# Nanobody replacements against a beta/gamma crystallin domain protein

The target is a beta/gamma crystallin 'Greek key' domain-containing protein from leotiomyceta.

Target sequence: MKISALAPIIALALAPSASAWRVYFYQLQNEEGPYITNSGPGGTGSRCHSVGSLNQKISSMRYYSDNAEGTTRCCIQLFDSPGCENFLGQSFCRNQFVNFDDIGMDNDVSSYKTICNPL

Starting nanobody, numbered sequentially rather than by an antibody scheme: QVQLQESGGGLVQAGGSLRVSCAASGRSIRVYPMAWFRQAPGKEREFLAAMSVGDYTKYGDSVRGRFTISRDYAKNSVDLQLDGLRPEDTAVYYCAAGLTFTARGPEKDFDYWGQGTQVTVSS

All structures and binding changes are computed predictions, and none has been confirmed by measurement.

## 1. Mutant R104Y/D109E

Scoring R104Y/D109E suggests poorer predicted binding than the starting design, which remains the current lead. In the binder's CDR3, Arg104 grazes target Asp102 and Ile103, whereas Tyr104 makes no lasting contact. Glu109, like Asp109, only brushes target Arg94. Losing a positive charge near target Asp102 may matter, although such faint contacts explain little.

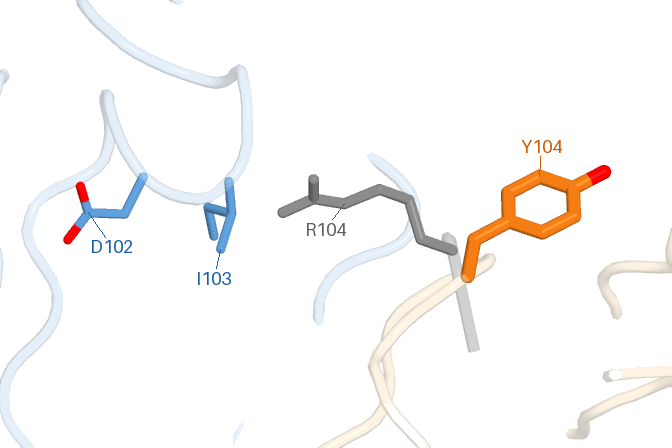
R104Y, with the old side chain in gray, the new one in orange, and target Asp102 and Ile103 in blue. Only one of the repeated predictions is pictured each time, with dashes for its possible hydrogen bonds; the text follows the consensus of the predictions, so the two can differ.

## 2. Mutant L99F/G105P

When L99F/G105P is introduced into the current lead, predicted binding improves greatly. Like leucine, Phe99 in CDR3 rests against target Arg73, Cys93 and Arg94 and shares a main-chain hydrogen bond with Cys93. Binder position 105 has no stable contact before or after. In CDR1, Arg27 gains packing with target Leu119, while Val31 loses it with target Asn117.

The aromatic ring may fill the space by the target arginines more fully, and proline may stiffen CDR3, but their contributions cannot be separated. Both replacements are carried forward.

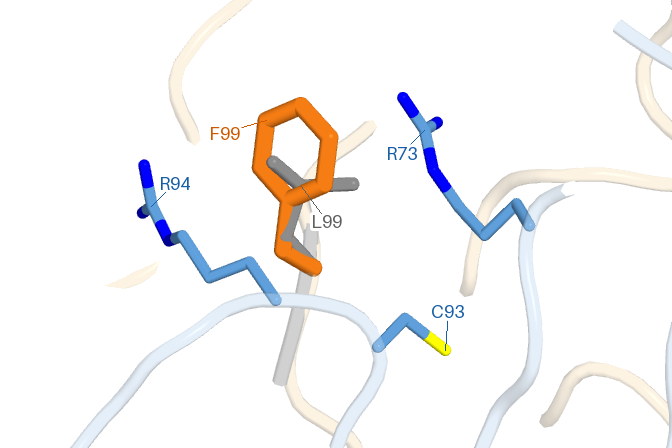
L99F beside target Arg73, Cys93 and Arg94.

## 3. Mutant V31Y/F99M

On this prediction, V31Y/F99M would make binding much weaker, so the current lead stands. Binder Val31 makes a backbone hydrogen bond to target Arg73 and lies against target Leu119, while binder Phe99 also meets Arg73. The mutant cannot be placed reliably, leaving its contacts unknown. Tyrosine may crowd this area, and flexible methionine may substitute poorly for a flat ring.

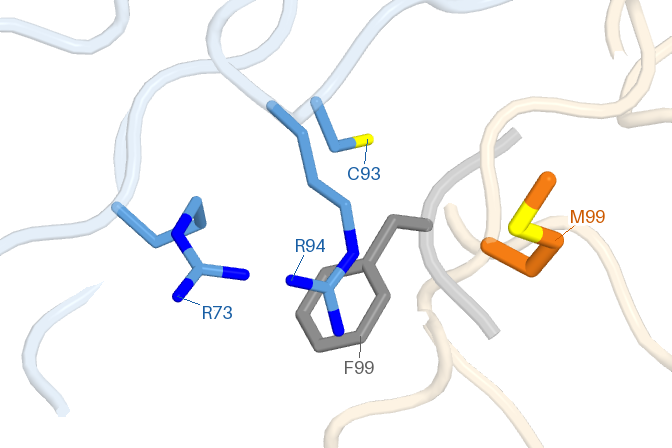
F99M with target Arg73, Cys93 and Arg94.

## 4. Mutant R30D/F101H

Scoring R30D/F101H suggests far poorer modelled binding, and the pair is dropped. Arg30 in CDR1 contacts target Asn117. Phe101 in CDR3 lies against target Phe87 and Gly89 and pairs its backbone with that of target Ser91. No dependable arrangement emerges for the mutant. Histidine may be too polar for the Phe87 surface, though the charge reversal could also contribute.

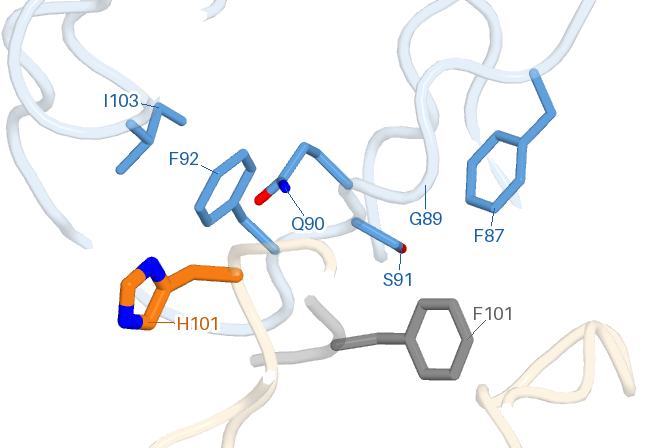
F101H overlaid on the earlier pose, near target Phe87, Gly89, Gln90 and Ser91.

## 5. Mutant S28N/R30G

When S28N/R30G is introduced, predicted binding declines sharply, and the current lead is retained. In CDR1, Gly30 keeps the backbone hydrogen bond to target Asn117 but loses arginine's packing there. Binder Asn28 skims target Asn117 and Pro118, where serine had no stable contact.

Binder Arg27 also leaves target Leu119, and binder Val31 loses its hydrogen bond to target Arg73 while regaining contact with Asn117. Glycine's flexibility and lack of a side chain may loosen the loop.

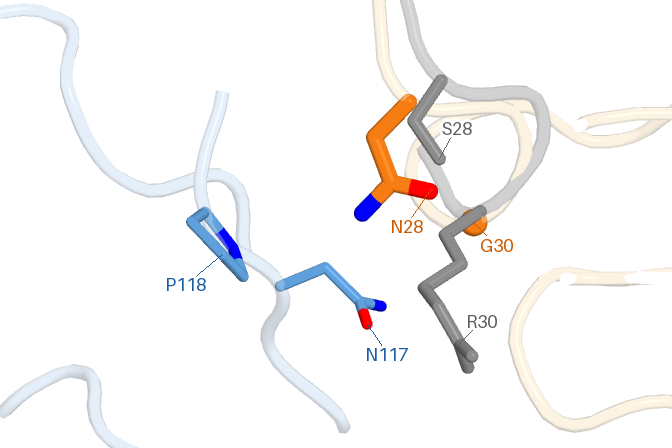
R30G and S28N beside target Asn117 and Pro118.

## 6. Mutant F99W/T100Q

On this prediction, F99W/T100Q would weaken binding greatly, and neither replacement is kept. Binder Phe99 sits against target Arg73, Cys93 and Arg94, while its CDR3 neighbor Thr100 touches target Phe92 and hydrogen-bonds to target Gln96. The mutant's placement is uncertain. Enlarging adjacent side chains may disturb the backbone pairing with target Cys93.

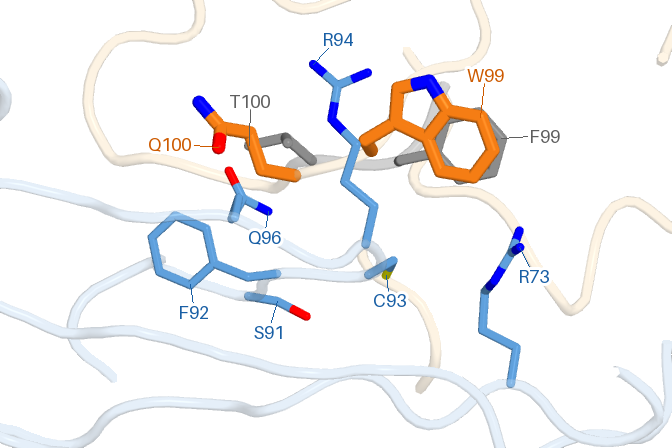
F99W and T100Q among target Arg73, Phe92, Cys93, Arg94 and Gln96.

## 7. Mutant R27Y/F99K

Scoring R27Y/F99K suggests much poorer predicted binding, leaving the current lead in place. The replacements alter the binder side chains that meet target Leu119 and the Arg73, Cys93 and Arg94 patch, respectively. No reliable complex results, but a lysine at binder position 99 would plausibly be repelled by the target arginines.

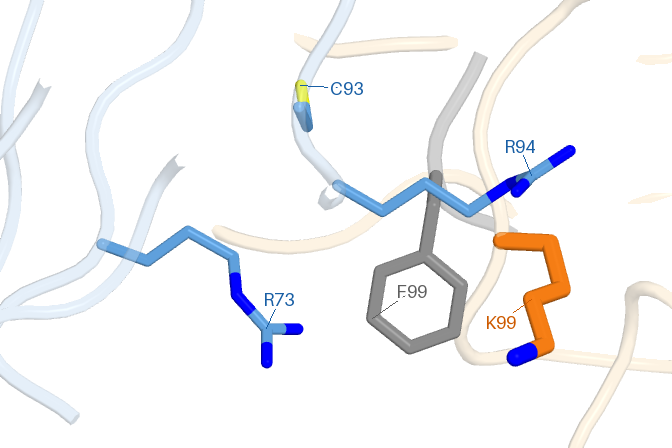
F99K near target Arg73, Cys93 and Arg94.

## 8. Mutant T100S/D111Y

When T100S/D111Y enters the current lead, computed binding falls steeply, and the mutant is set aside. Its binding geometry is unresolved. Asp111 in CDR3 forms a salt bridge with target Arg94, which neutral tyrosine cannot reproduce. Serine at binder position 100 keeps a hydroxyl but lacks the methyl group that may help threonine fit against target Phe92.

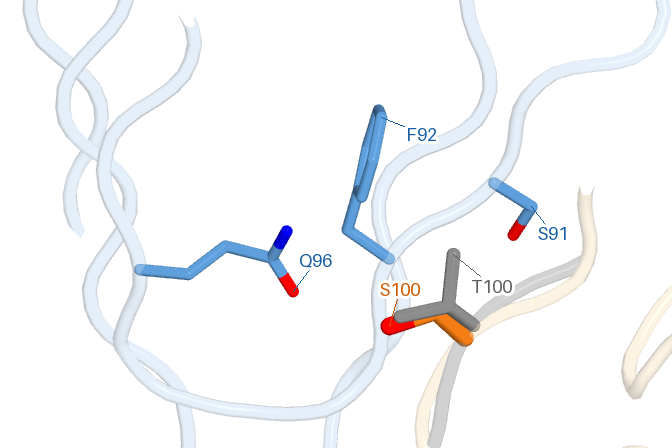
T100S overlaid on the earlier pose, with target Ser91, Phe92 and Gln96.

## 9. Mutant V31E/F99W

On this prediction, V31E/F99W would make binding far weaker, so it is not adopted. The new contacts cannot be assigned with confidence. Glutamate brings a charge to where binder Val31 meets the nonpolar target Leu119. Tryptophan appears in another large loss and may be too bulky beside target Arg73 and Arg94, although it is again not tested alone.

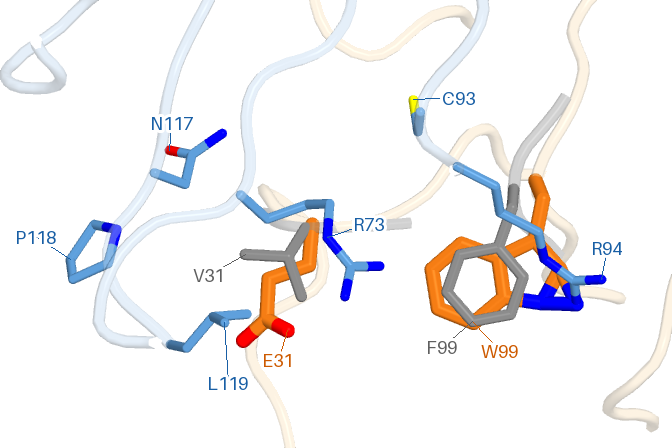
F99W and V31E with target Arg73, Cys93, Arg94, Asn117 and Leu119.

## 10. Mutant R30Q/Y56R

Scoring R30Q/Y56R points to far poorer predicted binding, and the current lead is unchanged. Tyr56 in CDR2 leans on target Phe87, while binder Arg30 lies along target Asn117. The mutant has no trustworthy pose. Exchanging an aromatic partner of Phe87 for a flexible, charged one is a possible cause.

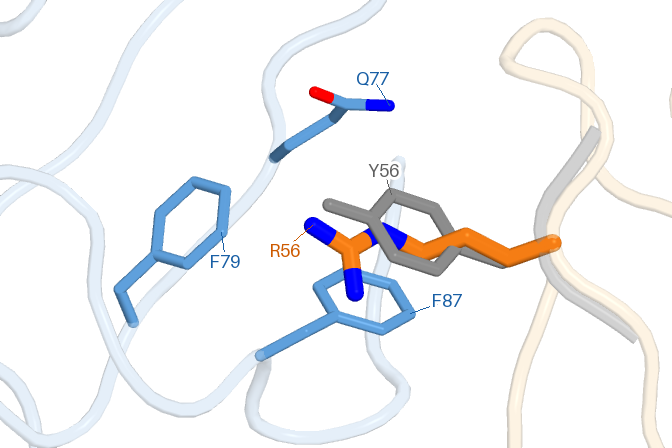
Y56R superimposed on the earlier pose, near target Gln77, Phe79 and Phe87.

## 11. Mutant V31F/T100N

When V31F/T100N is introduced, modelled binding declines greatly, and the pair is discarded. Binder Val31 and Thr100 are compact, beta-branched residues that contact target Leu119 and Phe92, respectively. The mutant's interface is undetermined. Phenylalanine may be too large for the first site, and asparagine may offer too little nonpolar surface at the second.

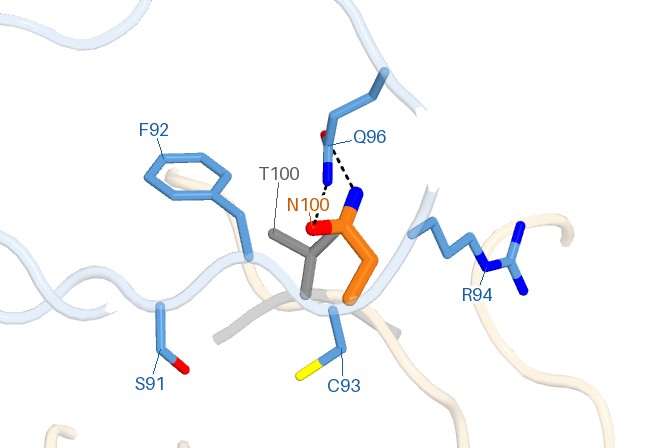
T100N beside target Ser91, Phe92 and Gln96.

## 12. Mutant R27F/V31N

On this prediction, R27F/V31N would leave binding much weaker, so the current lead stays. Binder Arg27 and Val31 both rest on Leu119, the last residue of the target sequence. The mutant cannot be positioned with confidence. Asparagine's polar amide may suit that leucine poorly, and a rigid ring may not reach it as arginine does.

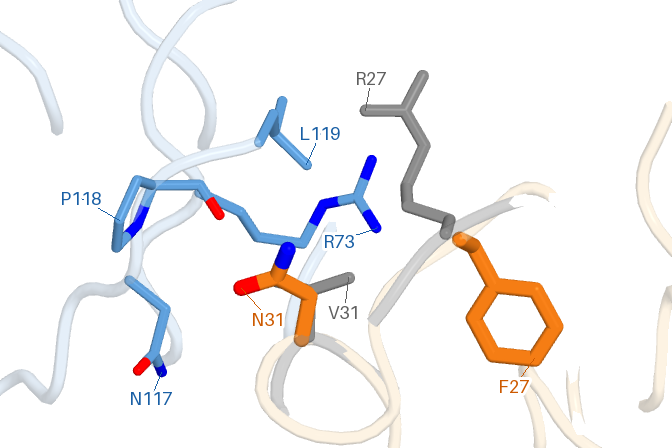
V31N and R27F overlaid on the earlier pose, with target Arg73, Asn117, Pro118 and Leu119.

## 13. Mutant V31Q/Y56V

Scoring V31Q/Y56V suggests a large loss of predicted binding, and neither replacement is retained. Glutamine puts a longer, polar side chain where binder Val31 meets target Leu119. Valine may be too short to replace binder Tyr56 against target Phe87. Without a reliable complex, both explanations are tentative.

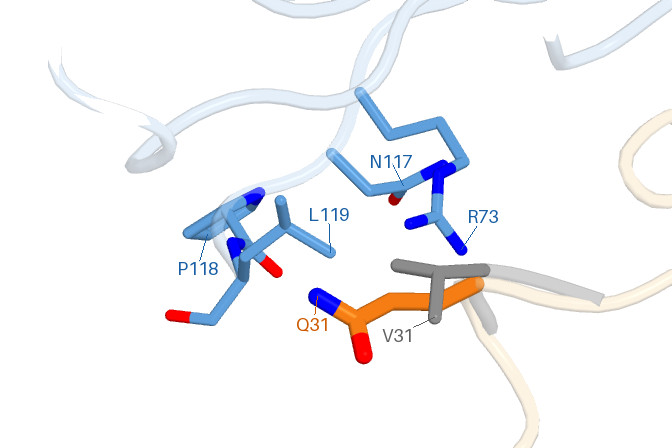
V31Q laid onto the earlier pose, near target Arg73, Asn117 and Leu119.

## 14. Mutant V53Y/A103Q

When V53Y/A103Q is added, predicted binding drops sharply, and the current lead is kept. Val53 in CDR2 nestles against target Cys75 and Cys93 and makes a backbone hydrogen bond to target Gln77. Ala103 in CDR3 only grazes target Gly89 and Gln90. The mutant's contacts are unresolved, but tyrosine may not fit the space beside the cysteines.

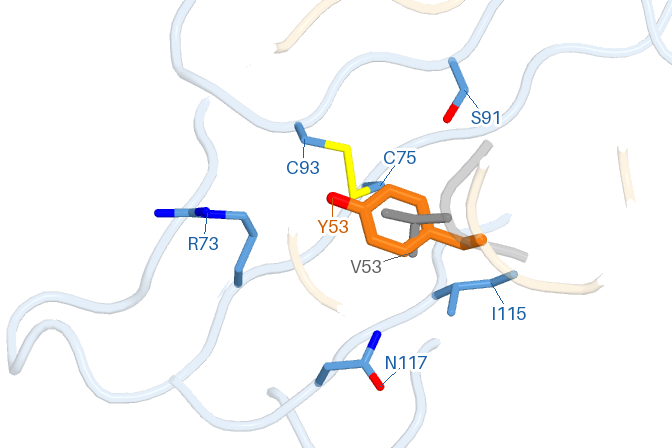
V53Y overlaid on the earlier pose, among target Arg73, Cys75, Cys93 and Ile115.

## 15. Mutant Y32R/F101Y

On this prediction, Y32R/F101Y would make binding far weaker, and it is not carried forward. No clear binding mode emerges. Tyr32 in CDR1 lightly touches target Arg73, so arginine there could bring like charges together. Tyrosine at binder position 101 adds a hydroxyl that may be hard to accommodate where phenylalanine meets target Phe87 and Gly89.

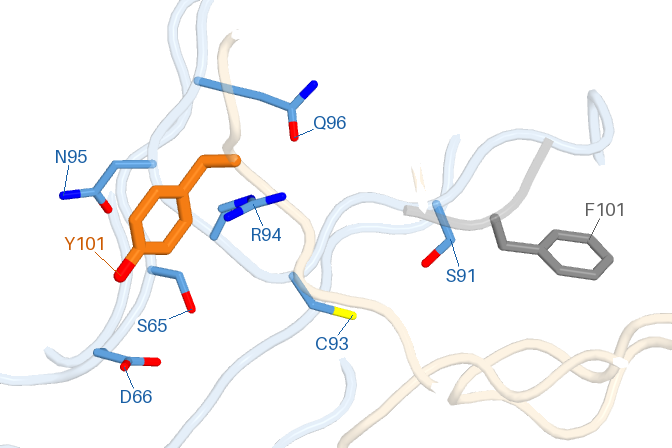
F101Y superimposed on the earlier pose, with target Ser65, Asp66, Ser91, Cys93, Arg94, Asn95 and Gln96.

## 16. Mutant T102S/P106T

Scoring T102S/P106T suggests better predicted binding, and this mutant becomes the current lead. In CDR3, Thr102 presses against target Gln90, whereas Ser102 only brushes target Gly89 and Gln90. Binder position 106 has no steady contact in either form. Binder Phe101 and Ala103 gain backbone hydrogen bonds to target Gln90, while binder Thr100 loses its bond to target Gln96.

A smaller side chain, release of the proline constraint, or both may let the loop settle more favorably along the target strand.

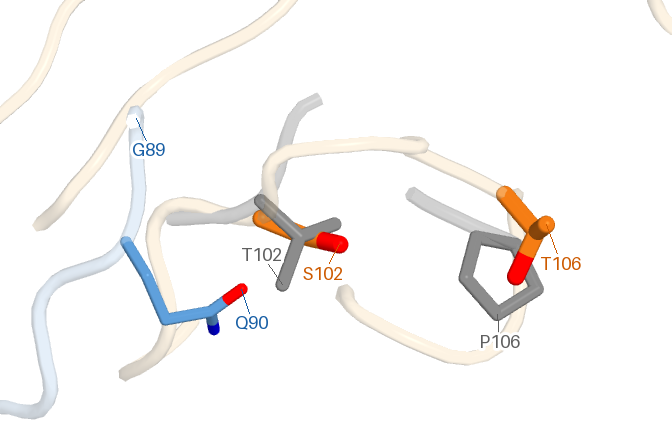
T102S and P106T with target Gly89 and Gln90.

## 17. Mutant R30S/T106L

When R30S/T106L is introduced, predicted binding holds about steady, so the current lead is not displaced. Binder Ser30 preserves arginine's packing and backbone hydrogen bond with target Asn117, and binder Val31 gains contact with the same residue. Binder Leu106, like threonine, makes no lasting contact. A long, positive side chain therefore seems unnecessary at position 30.

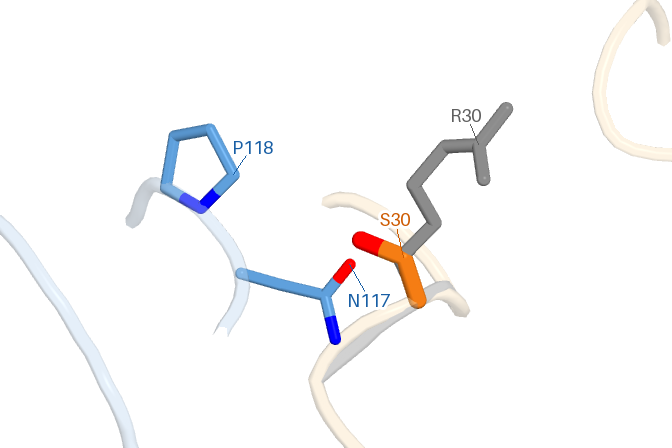
R30S beside target Asn117 and Pro118.

## 18. Mutant Y56R/F101W

On this prediction, Y56R/F101W would make binding much weaker, and the pair is dropped. Binder Tyr56 and Phe101 both contact target Phe87, and Phe101 also makes backbone hydrogen bonds with target Gln90 and Ser91. The mutant cannot be placed reliably. Removing one ring and enlarging the other may disrupt this aromatic cluster and the adjoining backbone pairing.

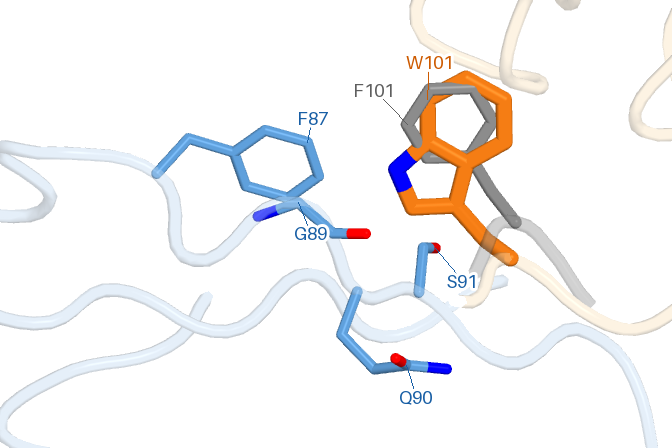
F101W overlaid on the earlier pose, near target Phe87, Gly89, Gln90 and Ser91.

## Final design and target preferences

The best design is mutant 16, which carries L99F/T102S/G105P/P106T. It is predicted to bind far better than the starting nanobody, and its interface is modelled with confidence.

Final sequence: QVQLQESGGGLVQAGGSLRVSCAASGRSIRVYPMAWFRQAPGKEREFLAAMSVGDYTKYGDSVRGRFTISRDYAKNSVDLQLDGLRPEDTAVYYCAAGFTFSARPTEKDFDYWGQGTQVTVSS

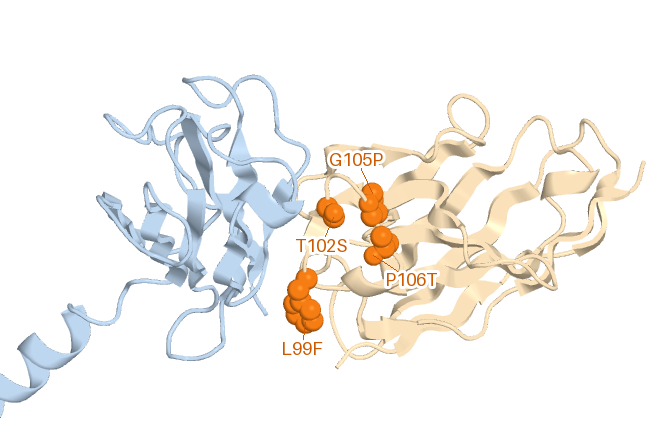
The whole final complex, with the target in pale blue, the binder in pale orange and the side chains that differ from the start as orange spheres.

The predictions favor a CDR3 whose backbone hydrogen-bonds along target Gly89 to Cys93 through binder positions 99, 101 and 103. Phenylalanine suits position 99, against target Arg73, Cys93 and Arg94, and also position 101, which joins binder Tyr56 on target Phe87. Binder Thr100 covers target Phe92, and acidic binder Asp111 pairs with target Arg94. Binder Ser102, Pro105 and Thr106 accompany the gains, possibly through loop shape.

Elsewhere, the predictions favor compact nonpolar binder residues: Val31 on target Leu119, Pro33 on target Cys93, and Val53 on target Cys75 and Cys93. Binder Arg27 adds contact with Leu119, and position 30 can engage target Asn117 with either arginine or serine.

They argue against larger or polar residues at binder position 31, glycine at 30, bulk at 53, loss of the ring at 56 or the acid at 111, and exchanging phenylalanine at 99 or 101. Because every mutant combines two replacements, these preferences are inferences rather than isolated effects.